User: The target is an ArsR/SmtB family transcription factor from Staphylococcus.

Target sequence: MPSHRSDFDTLTRVTQIFKALSDINRILIMELLQEGEASVGHISHSLSLTQSNVSHQLKLLKSVNLVKSKRQGQSMIYSLDDQHVSTLLKQAI

Starting minibinder: HPLSPEERSARAEAVARYLFEGGGDALMELFRNGRELFTEEEFRLIKNAGLRMFDELERKHPGSKAVALRRAAFEIFFRPLLELMNQ

Backbone model:
Amino acid sequence: MPSHRSDFDTLTRVTQIFKALSDINRILIMELLQEGEASVGHISHSLSLTQSNVSHQLKLLKSVNLVKSKRQGQSMIYSLDDQHVSTLLKQAI
Amino acid sequence: HPLSPEERSARAEAVARYLFEGGGDALMELFRNGRELFTEEEFRLIKNAGLRMFDELERKHPGSKAVALRRAAFEIFFRPLLELMNQ
């Protein structure tokens, strides 16, 4: 079993998550989504950020599987990836 | 000249602050270079200093899953690193 490779994969994953959450705006976006799903426009209005900025931040969060999206009519709706977030928190134990 | 316990603790806090503020790039830098720069004891001091900084952040963001995840990532980072130091 390649224990050094497994440890390197763990380090890579946790540093990517740590980096994704090392920006106050991304933390605030996650906290907003913790209360319920939201569109880019809702997040933009709530946090006083441009829609372009919010879209960029959500793309980064989605790339590490912290948020997920669904199409609802003509809008993209974002939510926390509750199952993946739960799994990551359980690994800290 | 070896560092006093106070100097060693202050150095560990400065490194922890750098990691806490620097994000994932700082953690990877520590992984790549830290085994040549720090002992296992110093890594434990750095970890503990960082956890104290997360205690403060959690007080500012009560119930935040994002802050909890960031703290968890920081803690998990040190687990395999310390295991490698024992080889």
């Amino acid at each position: 079993m390649p224990s050094h490779r497994s440890d390197f994969d763990t380090l890579t994953r946790v540093t990517q998550i740590f980096k994704a959450l090392s920006d106050i705006n991304r933390i605030l976006i996650m906290e907003l989504l913790q209360e319920g799903e939201a569109s880019v426009g809702h997040i933009s209005h709530s946090l006083s950020l441009t829609q372009s900025n919010v879209s960029h931040q959500l793309k980064l969060l989605k790339s590490v599987n912290l948020v997920k999206s669904k199409r609802q009519g003509q809008s993209m709706i974002y939510s926390l990836d509750d199952q993946h977030v739960s799994t990551l928190l359980k690994q800290a134990i | 000249h070896p560092l006093s316990p106070e100097e060693r603790s202050a150095r560990a806090e400065a490194v922890a602050r750098y990691l806490f503020e620097g994000g994932g790039d700082a953690l990877m830098e520590l992984f790549r270079n830290g085994r040549e720069l720090f002992t296992e004891e110093e890594f434990r001091l750095i970890k503990n200093a960082g956890l104290r900084m997360f205690d403060e952040l959690e007080r500012k963001h009560p119930g935040s899953k994002a802050v909890a995840l960031r703290r968890a990532a920081f803690e998990i980072f040190f687990r395999p690193l310390l295991e490698l130091m024992n080889q």

Reply: All structures and changes in binding discussed here come from computation, not from measurement.

User: What does Glu75→Lys do to the binder?

Reply: It is predicted to bind better. Glu75, in helix 4, has no stable contact with the target, whereas lysine donates a hydrogen bond to the backbone of target Ala92. That may explain the gain, since a glutamate side chain cannot normally donate to a carbonyl. This candidate becomes the working design.

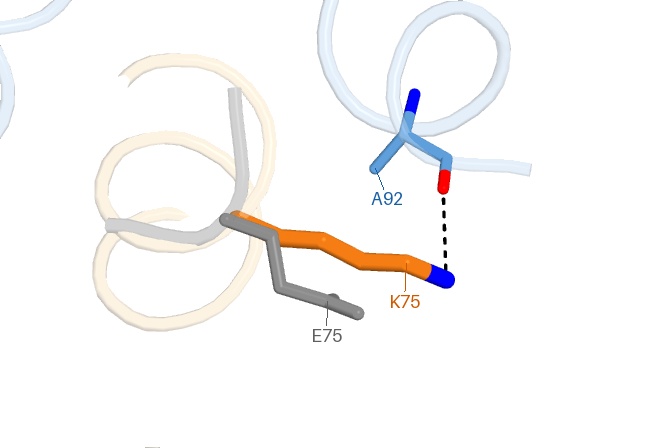
Glu75→Lys beside target Ala92, with the old side chain gray, the new one orange and target residues blue. In every panel, a dashed line is a polar contact in that particular model; the text follows the consensus of the predictions, so the two can differ.

User: And Phe31→Tyr?

Reply: Predicted affinity is about unchanged. Either ring in helix 2 rests against target Leu11, and the added hydroxyl finds no hydrogen-bond partner on the target. The working design keeps Phe31.

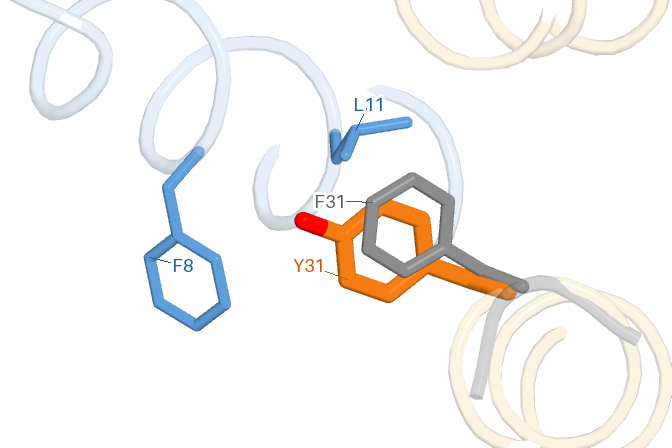
Phe31→Tyr with target Phe8 and Leu11.

User: How does Gly24→Asn/Leu27→Gln/Arg70→Ala/Pro80→Tyr fare?

Reply: It ranks far worse and is dropped. Binder Arg70 lies against target Phe18, Leu21 and Ser22, hydrogen-bonding to the latter two; alanine retains only the Leu21 packing. Gln27 loses target Thr15, Tyr80 trades Leu11 for Thr10, and Asn24 settles against Lys19. Thinner coverage of the hydrophobic surface is a plausible cause, but no single mutation can be blamed.

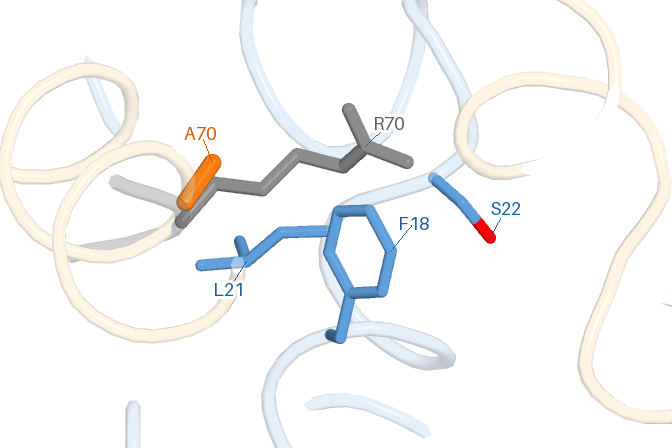
Arg70→Ala with target Phe18, Leu21 and Ser22.

User: What about Asp25→Asn/Leu27→His/Ser64→Gly/Ala66→Tyr?

Reply: This is predicted to bind far more weakly, and no reliable complex emerges. In the working design, binder Ala66 sits against target Ile27 and Met30, where tyrosine may not fit. Glycine also removes the hydroxyl with which Ser64 bonds to target Glu31, and histidine puts a polar ring where Leu27 meets target Thr15 and Phe18. These remain guesses, and the candidate is discarded.

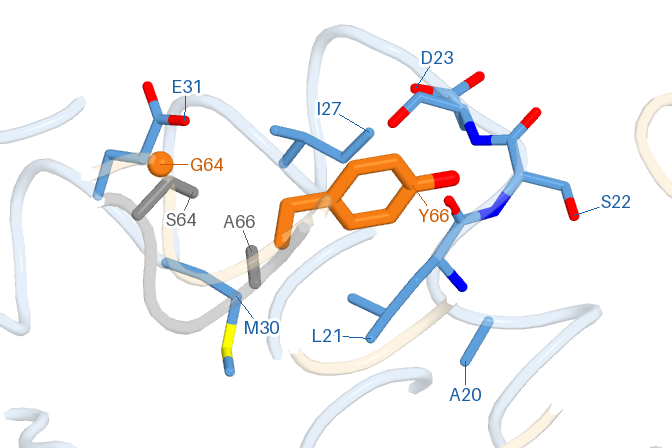
Ala66→Tyr and Ser64→Gly laid onto the earlier design's pose, near target Leu21, Ile27, Met30 and Glu31.

User: What happens with Arg70→Met alone?

Reply: Predicted affinity falls, so Arg70 stays. Methionine still touches target Phe18 and Leu21 and reaches Ile27, but it leaves Ser22 and cannot make arginine's hydrogen bonds. Binder Ala73 also slips off target Ile17, and Pro80 off Leu11. The cost could lie in this wider loosening as much as in the missing bonds.

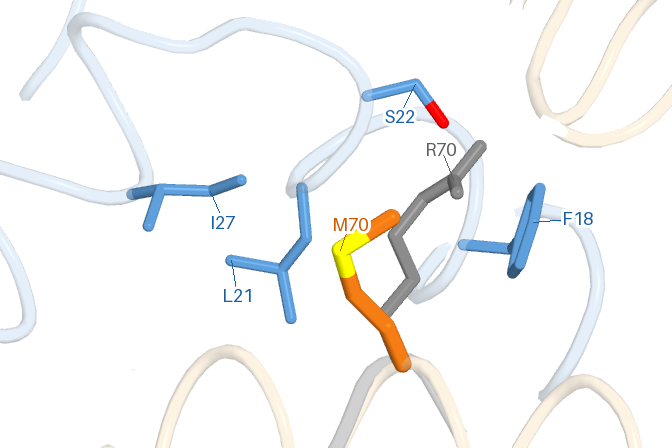
Arg70→Met with target Phe18, Leu21, Ser22 and Ile27.

User: And Phe74→Val?

Reply: That is expected to hurt a great deal. Binder Phe74, in helix 4, packs against target Phe18, which the shorter valine no longer holds. Binder Phe20 gains a contact with that ring, but Ala73 loses target Val14 and Ile17, and Leu27 loses Thr15. The large aromatic side chain appears to seat this whole patch, and it is retained.

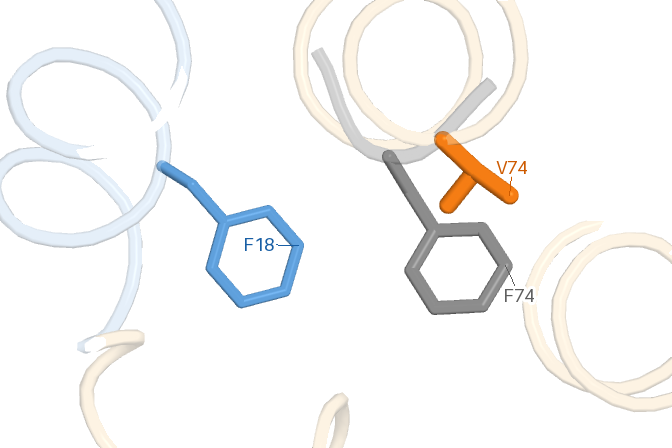
Phe74→Val with target Phe18.

User: How about Leu19→Phe/Gly23→Asp/Leu27→Val/Pro80→Leu?

Reply: The candidate ranks worse and is set aside. Binder Leu80 adds target Thr10 to proline's contacts with Asp7 and Leu11, while Phe19 and Asp23 only graze the target, like their predecessors. Val27 keeps target Phe18 but loses Thr15, as does binder Phe77. Uncovering Thr15 may outweigh any gain, though the effects cannot be separated.

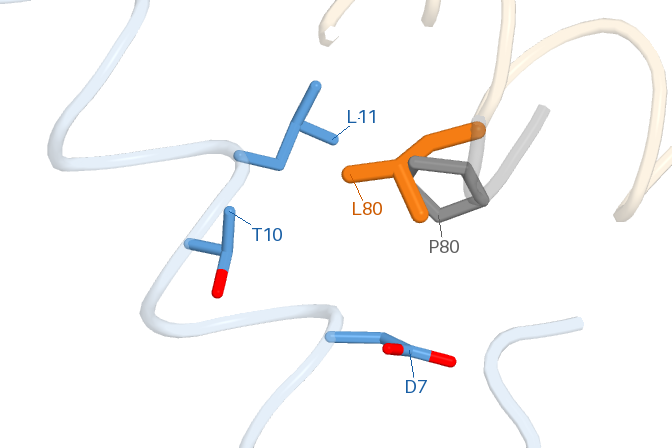
Pro80→Leu with target Asp7, Thr10 and Leu11.

User: What comes of Leu19→Tyr/Gly22→Tyr/Gly63→Ser/Pro80→His?

Reply: It is predicted to bind worse, so the working design stands. Binder His80 hydrogen-bonds to target Asp7, Tyr19 leans on Phe18, and Ser63 preserves the backbone bond to Gln34. However, Tyr22 loses glycine's backbone bond to target Ser22, binder Leu27 comes away from Thr15 and Phe18, and Met28 shifts from Thr15 to Leu11. The new contacts seem not to repay that disturbance of helix 2.

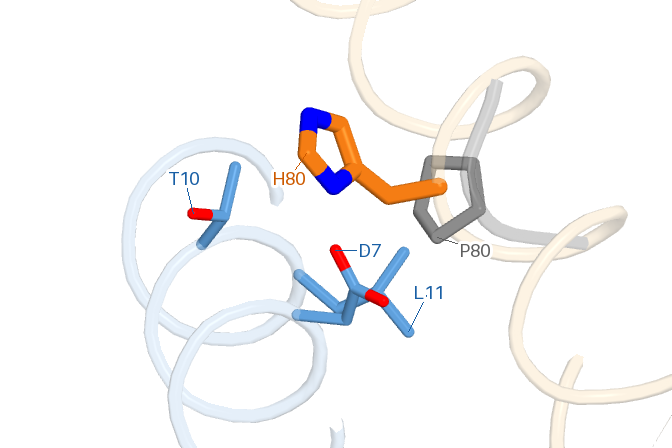
Pro80→His with target Asp7, Thr10 and Leu11.

User: What does Lys65→Ile do?

Reply: It ranks about the same. At the start of helix 4, isoleucine keeps lysine's packing and backbone bond with target Gln34, and adds the target's nonpolar Met30, Leu80 and Val85. Losses elsewhere, including the bond from binder His61 to target Glu31, may offset that good chemical match. The mutation is not adopted here.

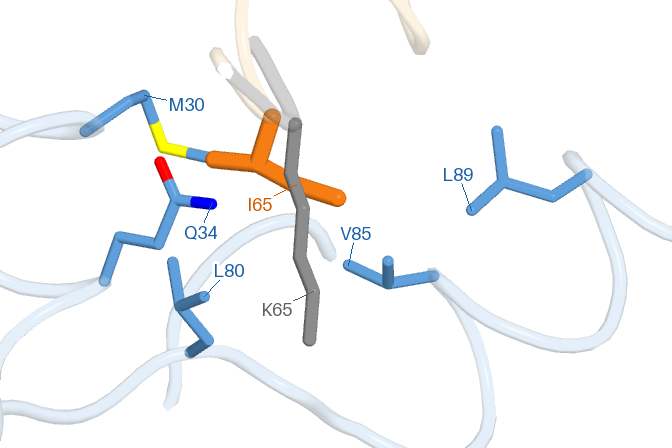
Lys65→Ile with target Met30, Gln34, Leu80, Val85 and Leu89.

User: And Gly22→Ala/Leu27→Tyr/Phe54→Arg/Phe77→His?

Reply: Predicted affinity falls sharply, with no trustworthy pose to inspect. In the working design, binder Leu27 and Phe54 both contact target Phe18, while Phe77 covers Leu11 and Thr15. Bringing a charge and more polar rings to this largely hydrophobic face probably suits it poorly, though the individual costs are unknown. None of these is kept.

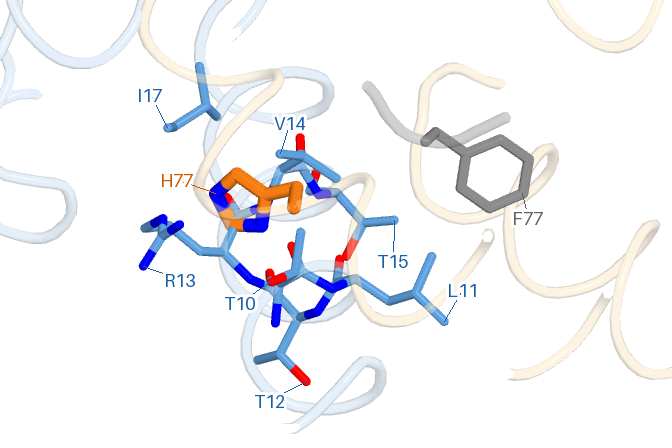
Phe77→His laid onto the earlier design's pose, near target Leu11, Val14 and Thr15.

User: How does Asp25→Tyr/Phe54→Leu/Leu69→Ala/Arg70→Ala compare?

Reply: It ranks far worse and is rejected; its placement on the target is uncertain too. Binder Leu69 ordinarily nestles among target Leu21, Val85, Leu88 and Leu89, with Arg70 covering the neighboring Phe18 and Ser22. Cutting both to alanine presumably leaves a hollow, and shrinking Phe54 may further uncover target Phe18.

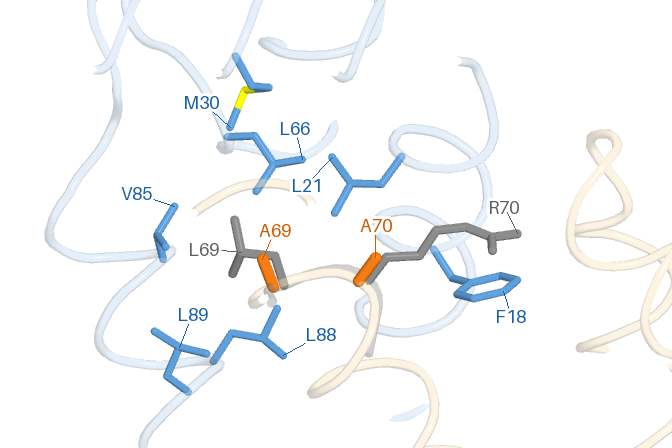
Leu69→Ala and Arg70→Ala with target Phe18, Leu21, Val85, Leu88 and Leu89.

User: What about Arg70→Ile?

Reply: Binding is predicted to stay about level. Isoleucine gives up arginine's hydrogen bonds but still packs against target Phe18, Leu21 and Ser22, while binder Lys65 gains target Val85 and Leu89. Those bonds therefore look dispensable, although the contacts do not fully explain why methionine fares worse in this same design. Arg70 remains.

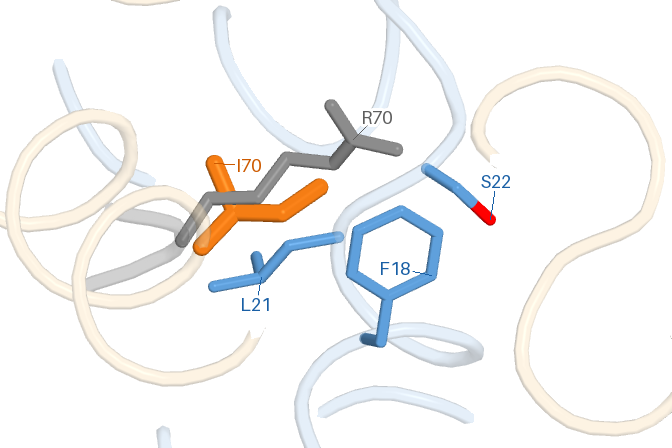
Arg70→Ile with target Phe18, Leu21 and Ser22.

User: And Asp25→Glu/Leu27→Tyr/Met28→Leu/Ala68→Met?

Reply: Together they are expected to hurt badly, and they are not carried forward. Binder Met68 reaches target Leu89, and Glu25 loses a marginal contact with Lys19. More striking, Tyr27 keeps only target Phe18 and Leu28 moves to Leu11, so both abandon Thr15, as does binder Phe77. Even conservative-looking swaps may, in combination, spoil the fit along this target helix.

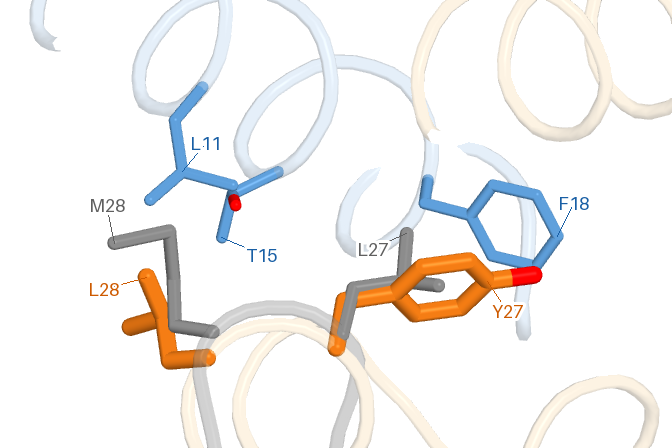
Met28→Leu and Leu27→Tyr with target Leu11, Thr15 and Phe18.

User: What is the effect of Gly24→Glu?

Reply: Predicted affinity hardly moves. Where glycine only skims the target, glutamate lies along its Lys19 and forms a salt bridge with its Arg26. Meanwhile binder Leu27 loses target Thr15, and His61 its bond to Glu31, so gains and losses may cancel. The working design keeps Gly24.

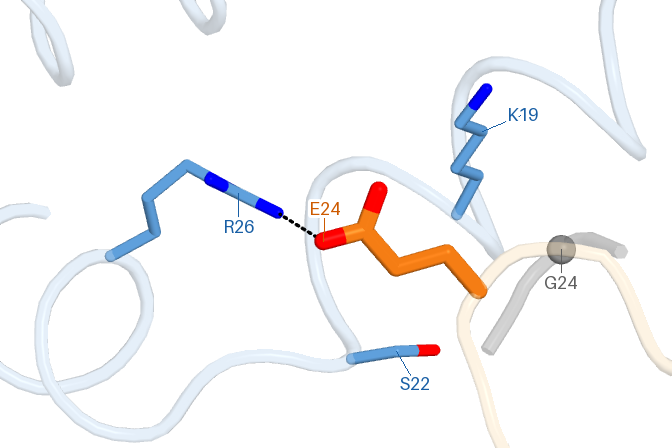
Gly24→Glu, with the old binder laid onto the new pose, near target Lys19, Ser22 and Arg26.

User: And Lys65→Arg?

Reply: The ranking is essentially unchanged, and the mutation is left out. Arginine repeats lysine's packing and backbone hydrogen bond with target Gln34. A backbone bond needs no particular side chain, which probably helps explain the tolerance.

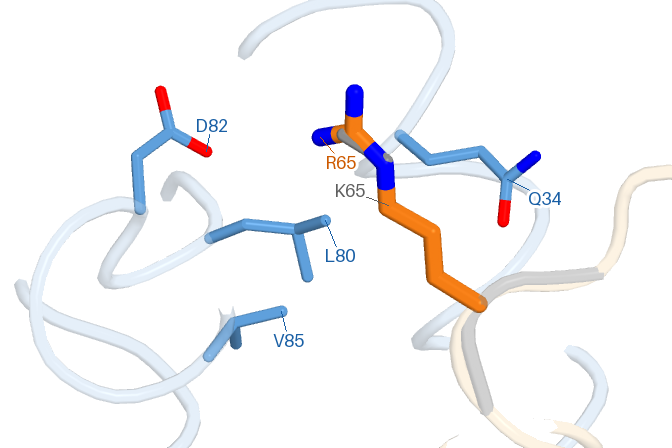
Lys65→Arg with target Gln34, Leu80, Asp82 and Val85.

User: How does Phe31→Tyr/Glu42→Asp/Lys65→Ile/Pro80→Leu do?

Reply: It is predicted to bind more tightly and becomes the working design. Binder Ile65 adds target Met30, Leu80 and Val85, while the binder's own Leu80 adds target Thr10 to Asp7 and Leu11. Tyr31 stays on target Leu11, and position 42 remains clear of the interface. Broader packing at both ends of helix 4 is a reasonable explanation. Still, Tyr31 and Ile65 are each neutral alone and Leu80 also appears in a worse-ranked candidate, so the credit belongs to the combination.

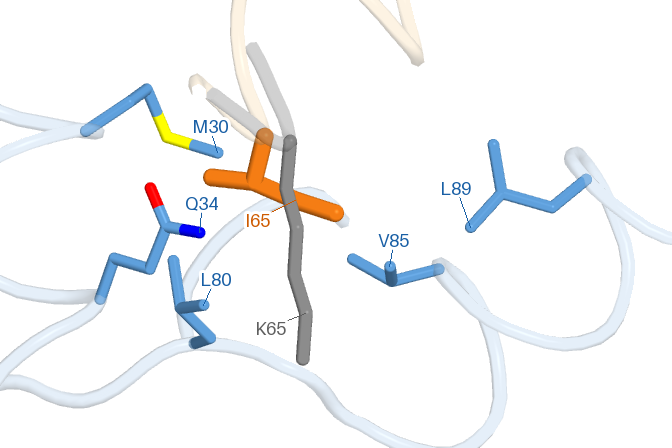
Lys65→Ile with target Met30, Gln34, Leu80, Val85 and Leu89.

User: What does Arg70→Met do in this working design?

Reply: Here it ranks about the same, and Arg70 is kept. Methionine touches target Leu21 and Ile27, giving up Phe18, Ser22 and the hydrogen bonds, while binder His61 regains its bond to target Glu31. The contacts do not settle why the earlier penalty disappears; perhaps the added packing elsewhere makes this position matter less.

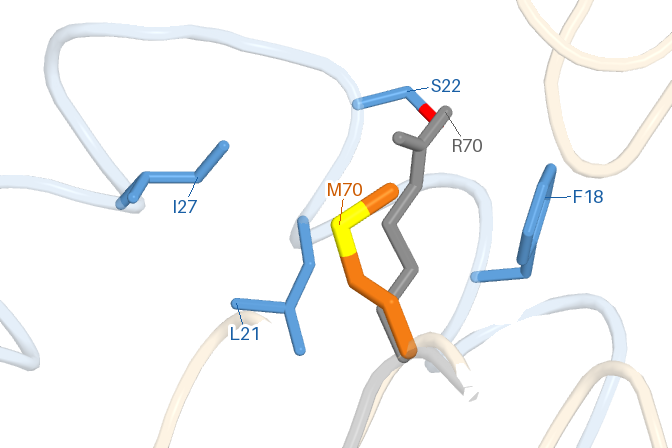
Arg70→Met with target Phe18, Leu21, Ser22 and Ile27.

User: And Gly24→Ala/Met28→Tyr/Arg79→Pro/Leu80→Asn?

Reply: Predicted affinity drops steeply, so the candidate is dropped. Binder Pro79 loses arginine's hydrogen bonds to the backbone of target Gln91 and Ala92, and proline may also distort helix 4. Tyr28 leaves target Thr15 and Asn80 leaves Asp7. Ala24 touches target Lys19, but binder Asp25 loses its salt bridge there. Several of these could share the blame.

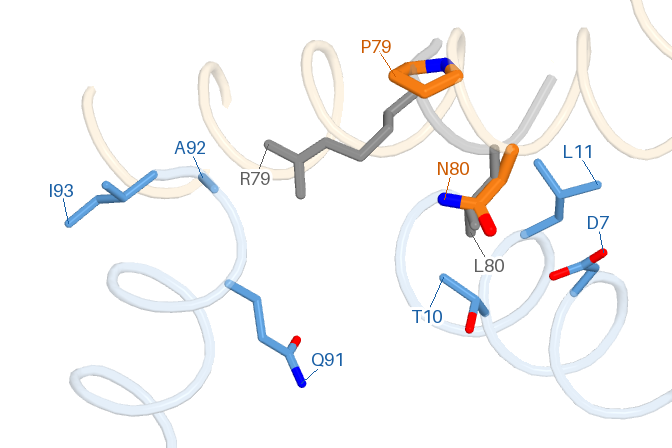
Leu80→Asn and Arg79→Pro with target Asp7, Thr10, Leu11, Gln91 and Ala92.

User: What about Ile65→Met?

Reply: No real change in binding is predicted. Methionine retains target Gln34 and Val85, and exchanges Met30 and Leu80 for Leu89. One set of nonpolar contacts seems as good as the other, and Ile65 stays.

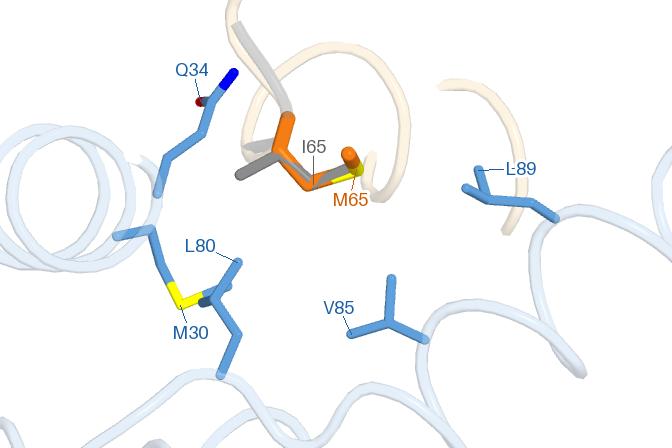
Ile65→Met with target Met30, Gln34, Leu80, Val85 and Leu89.

User: Which design ranks best overall, and what does this target want from a binder?

Reply: The best carries Phe31→Tyr/Glu42→Asp/Lys65→Ile/Glu75→Lys/Pro80→Leu. It ranks far better than the start, and its interface is modelled with confidence.

Final sequence: HPLSPEERSARAEAVARYLFEGGGDALMELYRNGRELFTEEDFRLIKNAGLRMFDELERKHPGSIAVALRRAAFKIFFRLLLELMNQ

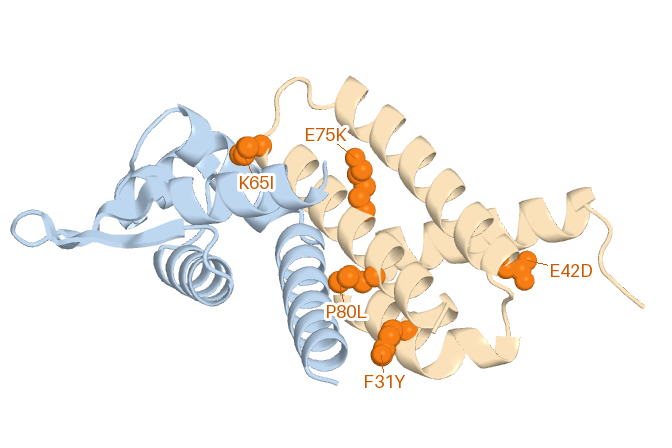
The whole final complex, target pale blue and binder pale orange, with side chains that differ from the start as orange spheres.

The predictions favor a close, mostly hydrophobic fit carried by binder helix 4 and supported by helix 2. Target Phe18 is central, surrounded by binder Leu27, Phe54, Arg70, Ala73 and Phe74. The clearest evidence is for a large ring at 74, where valine alone is very costly. Binder Leu69 covers target Val85, Leu88 and Leu89, Phe77 covers Leu11 and Thr15, and Leu27 and Met28 also meet Thr15. Nonpolar side chains of these sizes look preferable, as does a small one at 66, although those positions change only in combinations. Every candidate that replaces Leu27 ranks worse.

Near target Gln91 and Ala92, the predictions favor long hydrogen-bond donors: Lys75 helps by itself, and Arg79 binds the same stretch of backbone. Binder position 70 does well with arginine or isoleucine, while methionine depends on the rest of the design. Position 31 accepts phenylalanine or tyrosine, and 65 tolerates several side chains, with Ile65 and Leu80 part of the best combination.

The predictions argue against shrinking Phe74 and, less directly, against making the central contacts smaller or polar, crowding position 66, or putting proline at 79. An extra salt bridge or hydrogen bond at the rim is not expected to help reliably if packing elsewhere loosens.